# Fitting a minibinder to a bacterial peroxiredoxin

A cysteine marked our site, sitting at the end of a loop just where a proline began a helix. It belonged to our target, a bacterial thioredoxin-dependent peroxiredoxin, and the binder facing it was a 63-residue miniprotein. Every structure and binding outcome here was computed rather than measured.

The target sequence: MTSKLTSGGTLPALTLPLAQGGEITLGKATQPGVWQIVIVYRGLHCPVCNSYLKRLEELREGFAKAGAELVGVSADPLEKAQSMVTNHGLHFPVAYGLSIEQMRELGLYISDPRSAEETDRPFAEPATFAVNADGRLHLIEISNTPFNRADLAELLDTVEWVKENNYPIRGTHL

The starting binder: GLSYRERYARRRERRRERDPAEVRAAFERAARRQGFSIYAMNMNLDQLFMAFADDPETVELLR

Structure prediction before any mutation:
């Protein structure tokens, strides 16, 4: 049974290959004092995901200024993840190859393709995890639909405001 | 000038002011160019906007 991620807890430390080469570990920013924003997307087959990641790229330098690194992640194979990067000129890391087990560890909703034409494997529905500088989950948003996901401009504003005001992690009652 | 966020928000409002048929046709053309025709057939206008608001034809239409 997959349990709900704990607000203020840690994201499972999954190490995944990058479309750009090398690896990244989810839940671990690459620099001290920096947040990691993990954007789980459905895959290259999803037009809303394509648009969303392009918008994320348009906001990337804003996130960097706020002290937040970005990582996109999906169940896509290497070739499709590379296409996502090249088609939209993405400069943030794009991790690929999430397994079903890993998707369950992250608490993600998992969909089967509606047809072989859509895609060739099960994939995660959208999610956003904001991991703060202490490695703790500050924001958790998990969706079962491509049509409801974090508003990226609002997410950026939230990260800026939370950091400037030391707003506490909420949702921690057990 | 206007920021990306402000330009995106203005396109959303202008989409709502335009003839729905004209806007849908533009989104469907964008979908064909990008290889998403099957997806687009089953989307409403808000969903189509989510997918295609930054397509160059859409940007010009909703300027």

On the target, that cysteine was C46, flanked by H45, P47 and V48, with F147 contributing from another loop. In each round, a script made changes to the best binder so far, which I'll call the baseline.

## 1. Y8→N/F36→W

Binder Y8, in the first helix, lay against target R55 and hydrogen-bonded to it. Binder F36, in a loop, rested on target H45, C46, P47 and N50. In this variant, the predicted hold on the target was weaker. No reliable binding arrangement emerged, so I could only speculate that asparagine was too short or tryptophan too bulky.

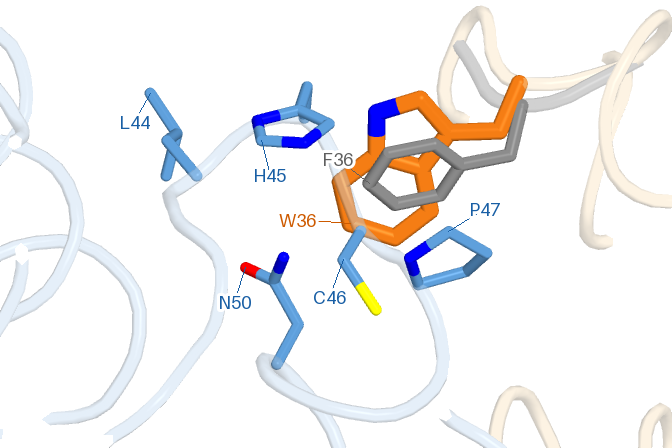
F36→W overlaid on the baseline pose near target H45, C46, P47 and N50, with the old side chain gray, the new one orange and target residues blue. Dashes in these pictures mark polar contacts in a single prediction; a bond that most other predictions lack is treated as absent in the text.

## 2. Y8→E/D54→S

Binder Y8 leaned on target R55, while the binder's loop residue D54 only grazed target S51 and R55. I'd call this pair a predicted loser for binding. The binder could not be placed with confidence. Glutamate might have paired with the arginine, but the variant also gave up a ring and a nearby negative charge.

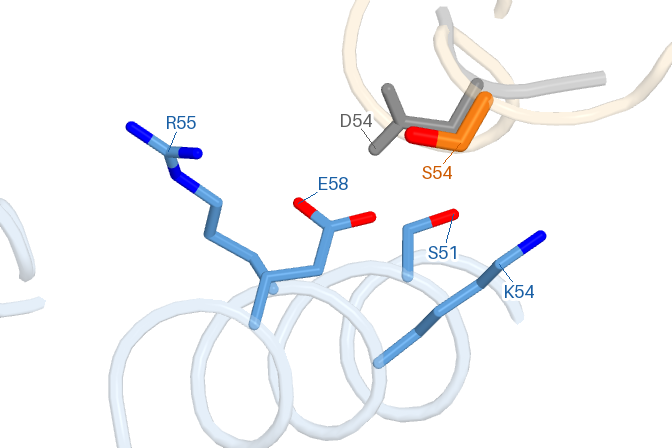
D54→S near target S51, K54, R55 and E58.

## 3. N42→D/T58→V

Neither binder N42, in a loop, nor T58, in the fourth helix, had a lasting contact with the target. When introduced together, these changes improved predicted binding, and both entered the baseline.

Binder D42 formed a salt bridge with target R114, while V58 stayed out of contact. Aspartate has nearly asparagine's shape but adds a negative charge, so that pairing was the likeliest explanation, although the changes were never separated.

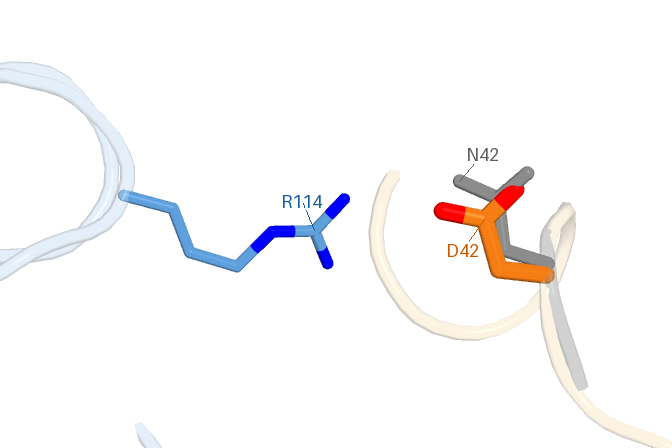
N42→D beside target R114.

## 4. Y8→I/F36→M

Here the binder exchanged the ring against target R55 and the ring over target H45, C46, P47 and N50. The computed verdict was strongly destabilizing for binding, and no dependable pose was found. Both replacements were hydrophobic, which suggested that greasiness alone could not stand in for a flat aromatic face at one or both positions.

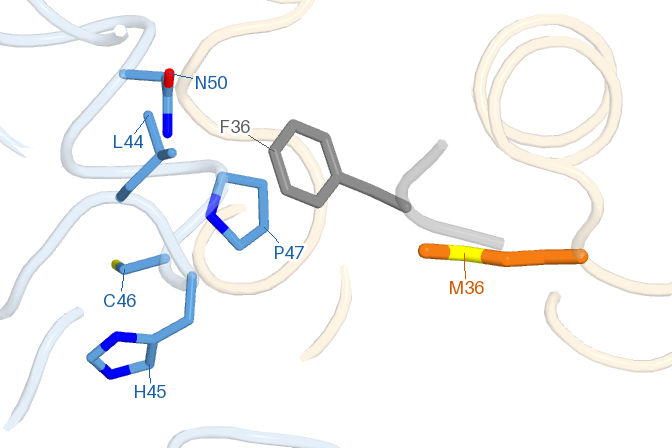
F36→M overlaid on the baseline pose near target H45, C46, P47 and N50.

## 5. Y8→K/A51→S

Binder Y8 was again the partner of target R55, and binder A51, in the third helix, nestled against target P47 and V48. Introduce these changes and what you got was a steep decline in predicted binding. The complex was too uncertain to inspect. Lysine may have repelled the arginine, and serine's hydroxyl may have suited the nonpolar patch poorly.

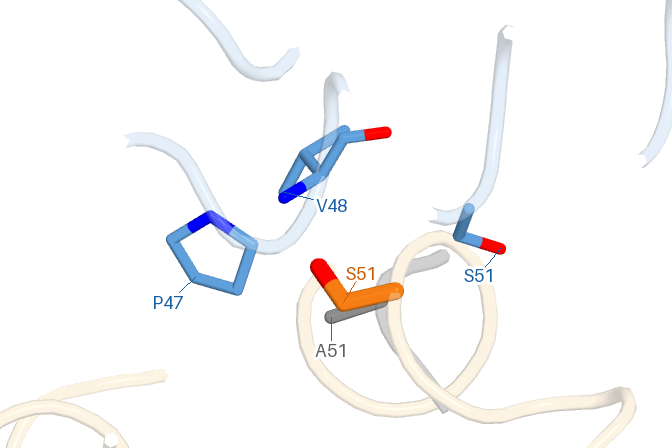
Binder A51→S overlaid on the baseline pose near target P47, V48 and S51.

## 6. R5→A/M50→F

Binder R5, in the first helix, touched target A153 and made a salt bridge with D157. Binder M50, in the third, lay on target V48 and F147, with backbone hydrogen bonds to S51 and R55. The variant's modelled hold was weaker.

Binder A5 merely brushed target A153. The new F50 kept target V48, F147 and the bond to R55, and reached R149, but lost the bond to S51. Target R55 gained a salt bridge with binder D54 and lost its hydrogen bond with Y8. Apparently the gains did not cover the losses.

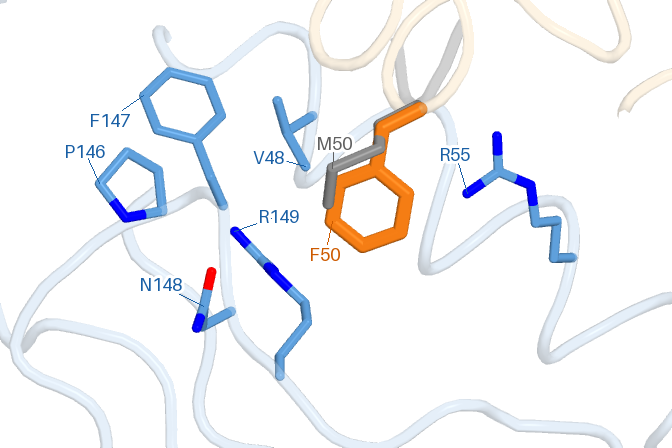
M50→F among target V48, R55, F147 and R149.

## 7. R5→Q/F52→E

Binder R5 bridged to target D157, and binder F52, in the third helix, covered target P47. I'd call this a heavy loser for predicted binding. It yielded no trustworthy pose. Proline rings pack well against aromatic faces, so putting a carboxylate there was a plausible cost, though the change at position 5 could also have contributed.

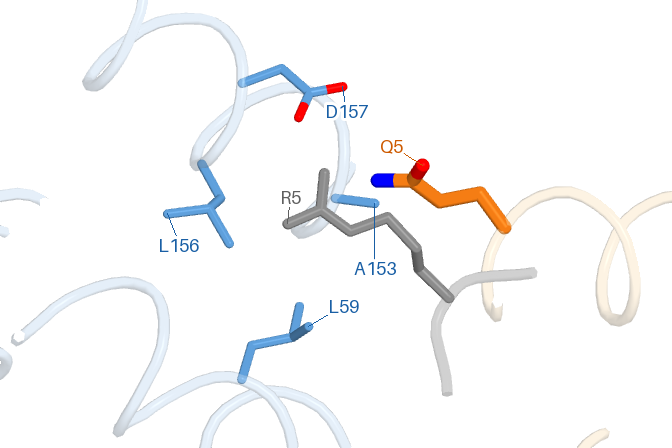
R5→Q near target A153, L156 and D157.

## 8. Y4→Q/Y8→H/F36→W/F52→N

In the binder's first helix, Y4 touched target R55 and E58, and Y8 also met R55. Binder F36 and F52 shared target P47. When introduced together, these changes severely impaired predicted binding. The binder had no convincing placement, and with so many aromatic contacts altered at once, I could not single out a cause.

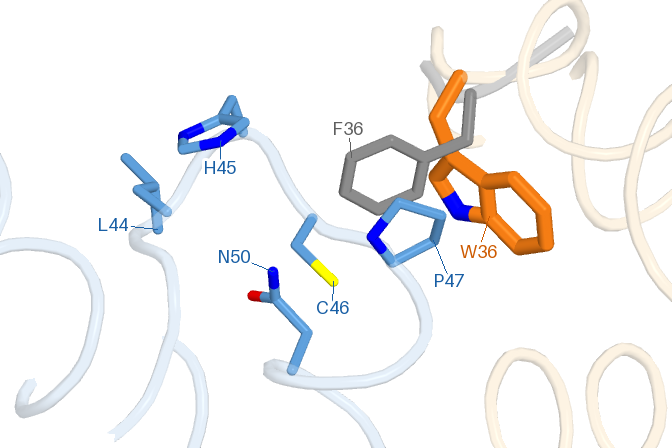
F36→W overlaid on the baseline pose near target L44, H45, C46, P47 and N50.

## 9. R5→N/Y39→D

Binder R5 met target A153 and D157. The binder's loop residue Y39 lay against target H45, P47 and E118 and hydrogen-bonded to the H45 backbone. The computed verdict was stabilizing for binding, and both changes were carried forward.

Binder N5 now hydrogen-bonded to target D151, D39 had no regular partner, and M41 settled onto target P47. Meanwhile binder Y8 let go of target R55, and Y4 left target E58. So the prediction improved even as several contacts disappeared. Perhaps the short amide and the methionine allowed a better fit, but neither change could take the credit alone.

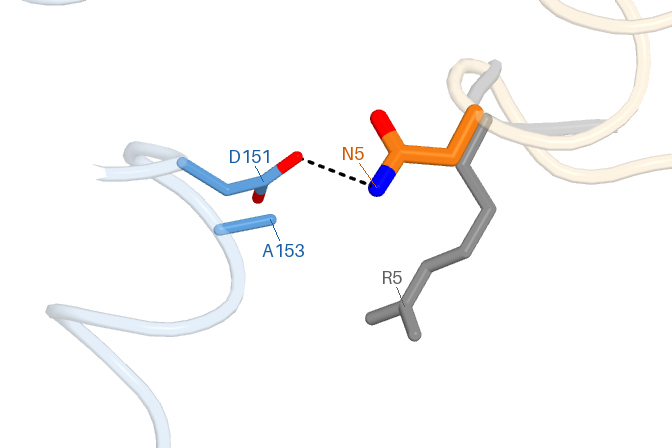
R5→N near target D151 and A153, with the earlier binder overlaid on the variant's pose.

## 10. Y8→R/R32→A

By now binder Y8 had no steady target contact, and neither did R32 in the second helix. Make these changes and what you got was a decline in predicted binding. Neither replacement engaged the target, so the contacts did not explain the result.

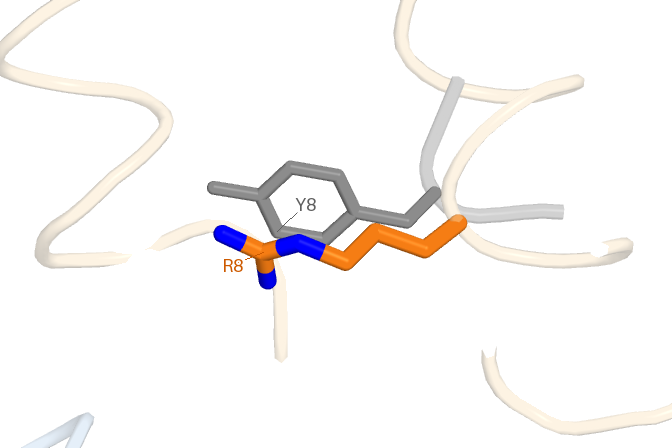
Y8→R, with no target residue close enough to draw.

## 11. Y8→R/E13→R

Both of these first-helix binder residues stood clear of the target. In the variant, the expected hold was weaker. The new arginines found no partners, although binder F36 picked up target C46. The interface offered no explanation, but Y8→R was common to this round and the previous one, which cast some suspicion on it.

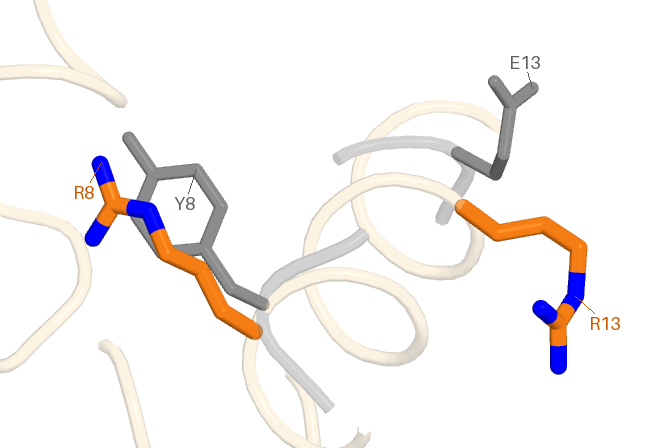
Y8→R/E13→R, with no target residue close enough to draw.

## 12. F36→S/A51→V

Binder F36 covered target H45, P47 and N50, and binder A51 sat against target P47 and V48. I'd call this pair a big loser for modelled binding.

The pose shifted. Binder S36 kept target H45 and P47 but lost N50, and V51 kept the alanine's partners. Binder Q34 gained hydrogen bonds with target N50 and N87, yet binder Y4 came off target R55, Q47 off F147, and M50 off V48. Shrinking one side chain while enlarging the other probably unseated the binder.

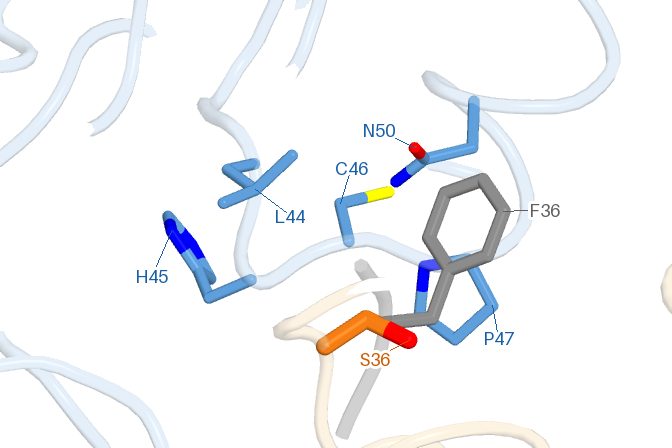
F36→S near target H45, C46, P47 and N50, with the earlier binder overlaid on the variant's pose.

## 13. Y4→W/Q34→A

Binder Y4 rested on target R55, and Q34, in the binder's second helix, skimmed target N50. When introduced, these changes impaired predicted binding. Binder W4 still lay on target R55, A34 lost touch with the target, and F36 gained target C46. The larger ring found no extra partner, but these modest differences did not clearly account for the drop.

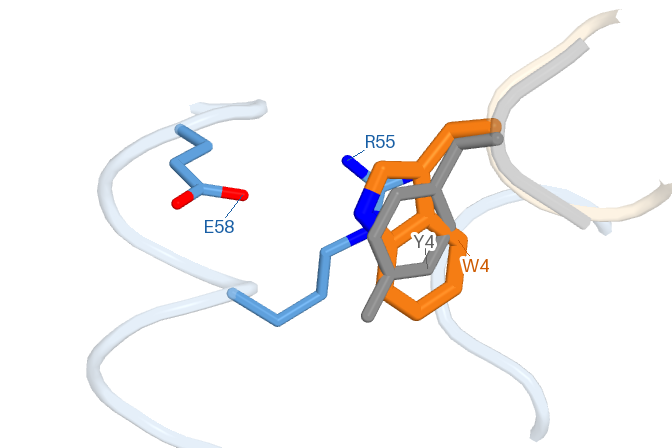
Y4→W beside target R55 and E58.

## 14. D42→E/A51→R

Binder D42 held the salt bridge with target R114, and A51 was tucked against target P47 and V48. The computed verdict was strongly destabilizing, with no credible complex to examine. Glutamate preserved the charge while adding length. My stronger suspicion fell on arginine, long and charged where a methyl group had fitted.

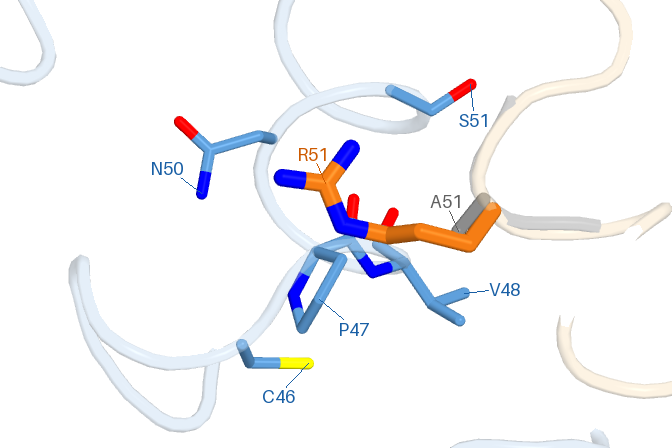
A51→R overlaid on the baseline pose near target C46, P47, V48, N50 and S51.

## 15. F36→M/A51→V

Binder F36 and A51 both touched target P47, with the ring also reaching H45 and N50 and the methyl reaching V48. Introduce this pair and what you got was a sharp fall in predicted binding. The pose was left unresolved. As in round 12, losing the ring, crowding the alanine's space, or both could have been responsible.

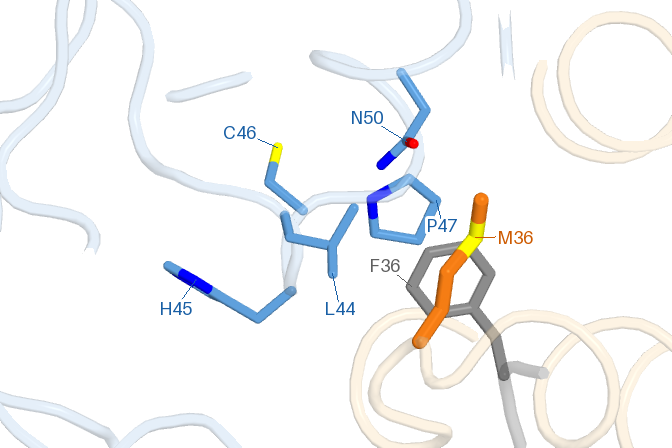
F36→M near target H45, C46, P47 and N50.

## 16. N5→D/Q47→F

Binder N5 hydrogen-bonded to target D151, and binder Q47, in the third helix, lay against target F147. The variant's predicted hold was much weaker.

Binder F47 still met target F147, and F36 gained target C46, but D5 now put a negative charge close to target D151. Repulsion was the likely problem, though the phenylalanine was not tested alone. The same amide-to-acid swap had faced an arginine in round 3, and here it faced another acid.

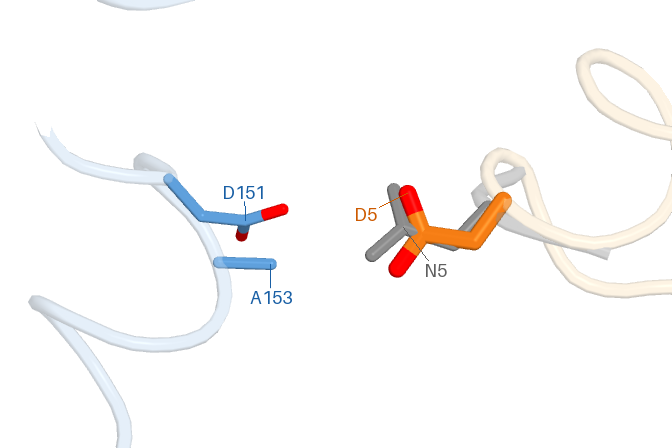
N5→D near target D151 and A153.

## 17. E13→R/R15→M/S37→N/A53→G

Binder E13 and R15 sat in the first helix and S37 and A53 in loops, all without sustained target contact. I'd call this set a predicted winner for binding, and it became the baseline. None of the replacements engaged the target either, so the contacts left the gain unexplained. An effect on the binder's own shape or charge was possible.

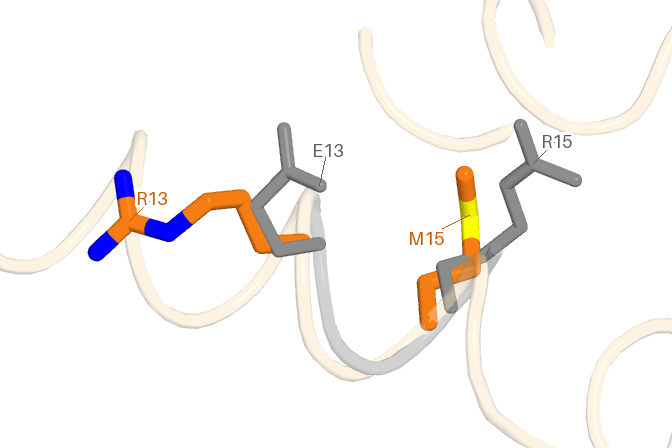
E13→R/R15→M, with no target residue close enough to draw.

## What the predictions favored

The best design came from round 17 and carried R5→N/E13→R/R15→M/S37→N/Y39→D/N42→D/A53→G/T58→V. Its predicted binding was far better than the starting binder's, and its interface was modelled with confidence.

The final binder: GLSYNERYARRRRRMRERDPAEVRAAFERAARRQGFNIDAMDMNLDQLFMAFGDDPEVVELLR

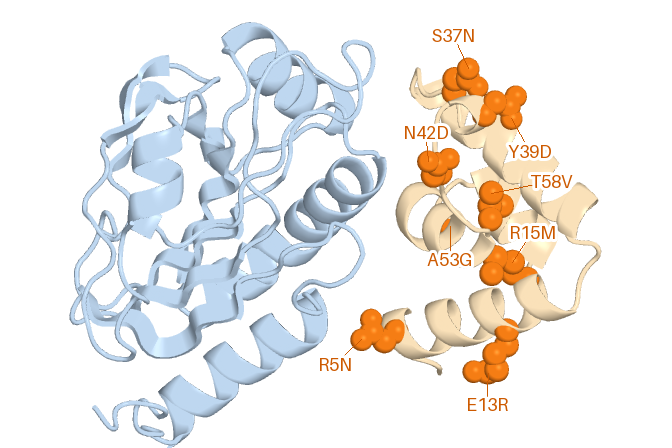
The whole final complex, with the target pale blue, the binder pale orange and side chains that differ from the start as orange spheres.

At the centre, the predictions favored nonpolar cover for target P47, supplied by binder F36, M41, M43, A51 and F52. That meant phenylalanine rings at 36 and 52, flexible methionines, and a small side chain at 51. Binder M43, Q47 and M50 lay against target F147, with M50 also touching V48 and hydrogen-bonding through its backbone to target S51.

Around that centre, they favored matched partners: an aspartate at binder position 42 for target R114, a neutral asparagine at 5 for target D151, and a tyrosine at 4 against target R55.

Since the changes always came in groups, the cautions applied to combinations. The predictions disfavored every variant that replaced binder F36, A51 or F52, and the one that set an acid beside target D151. They also favored keeping binder Y8, even after it had lost its contact with the target.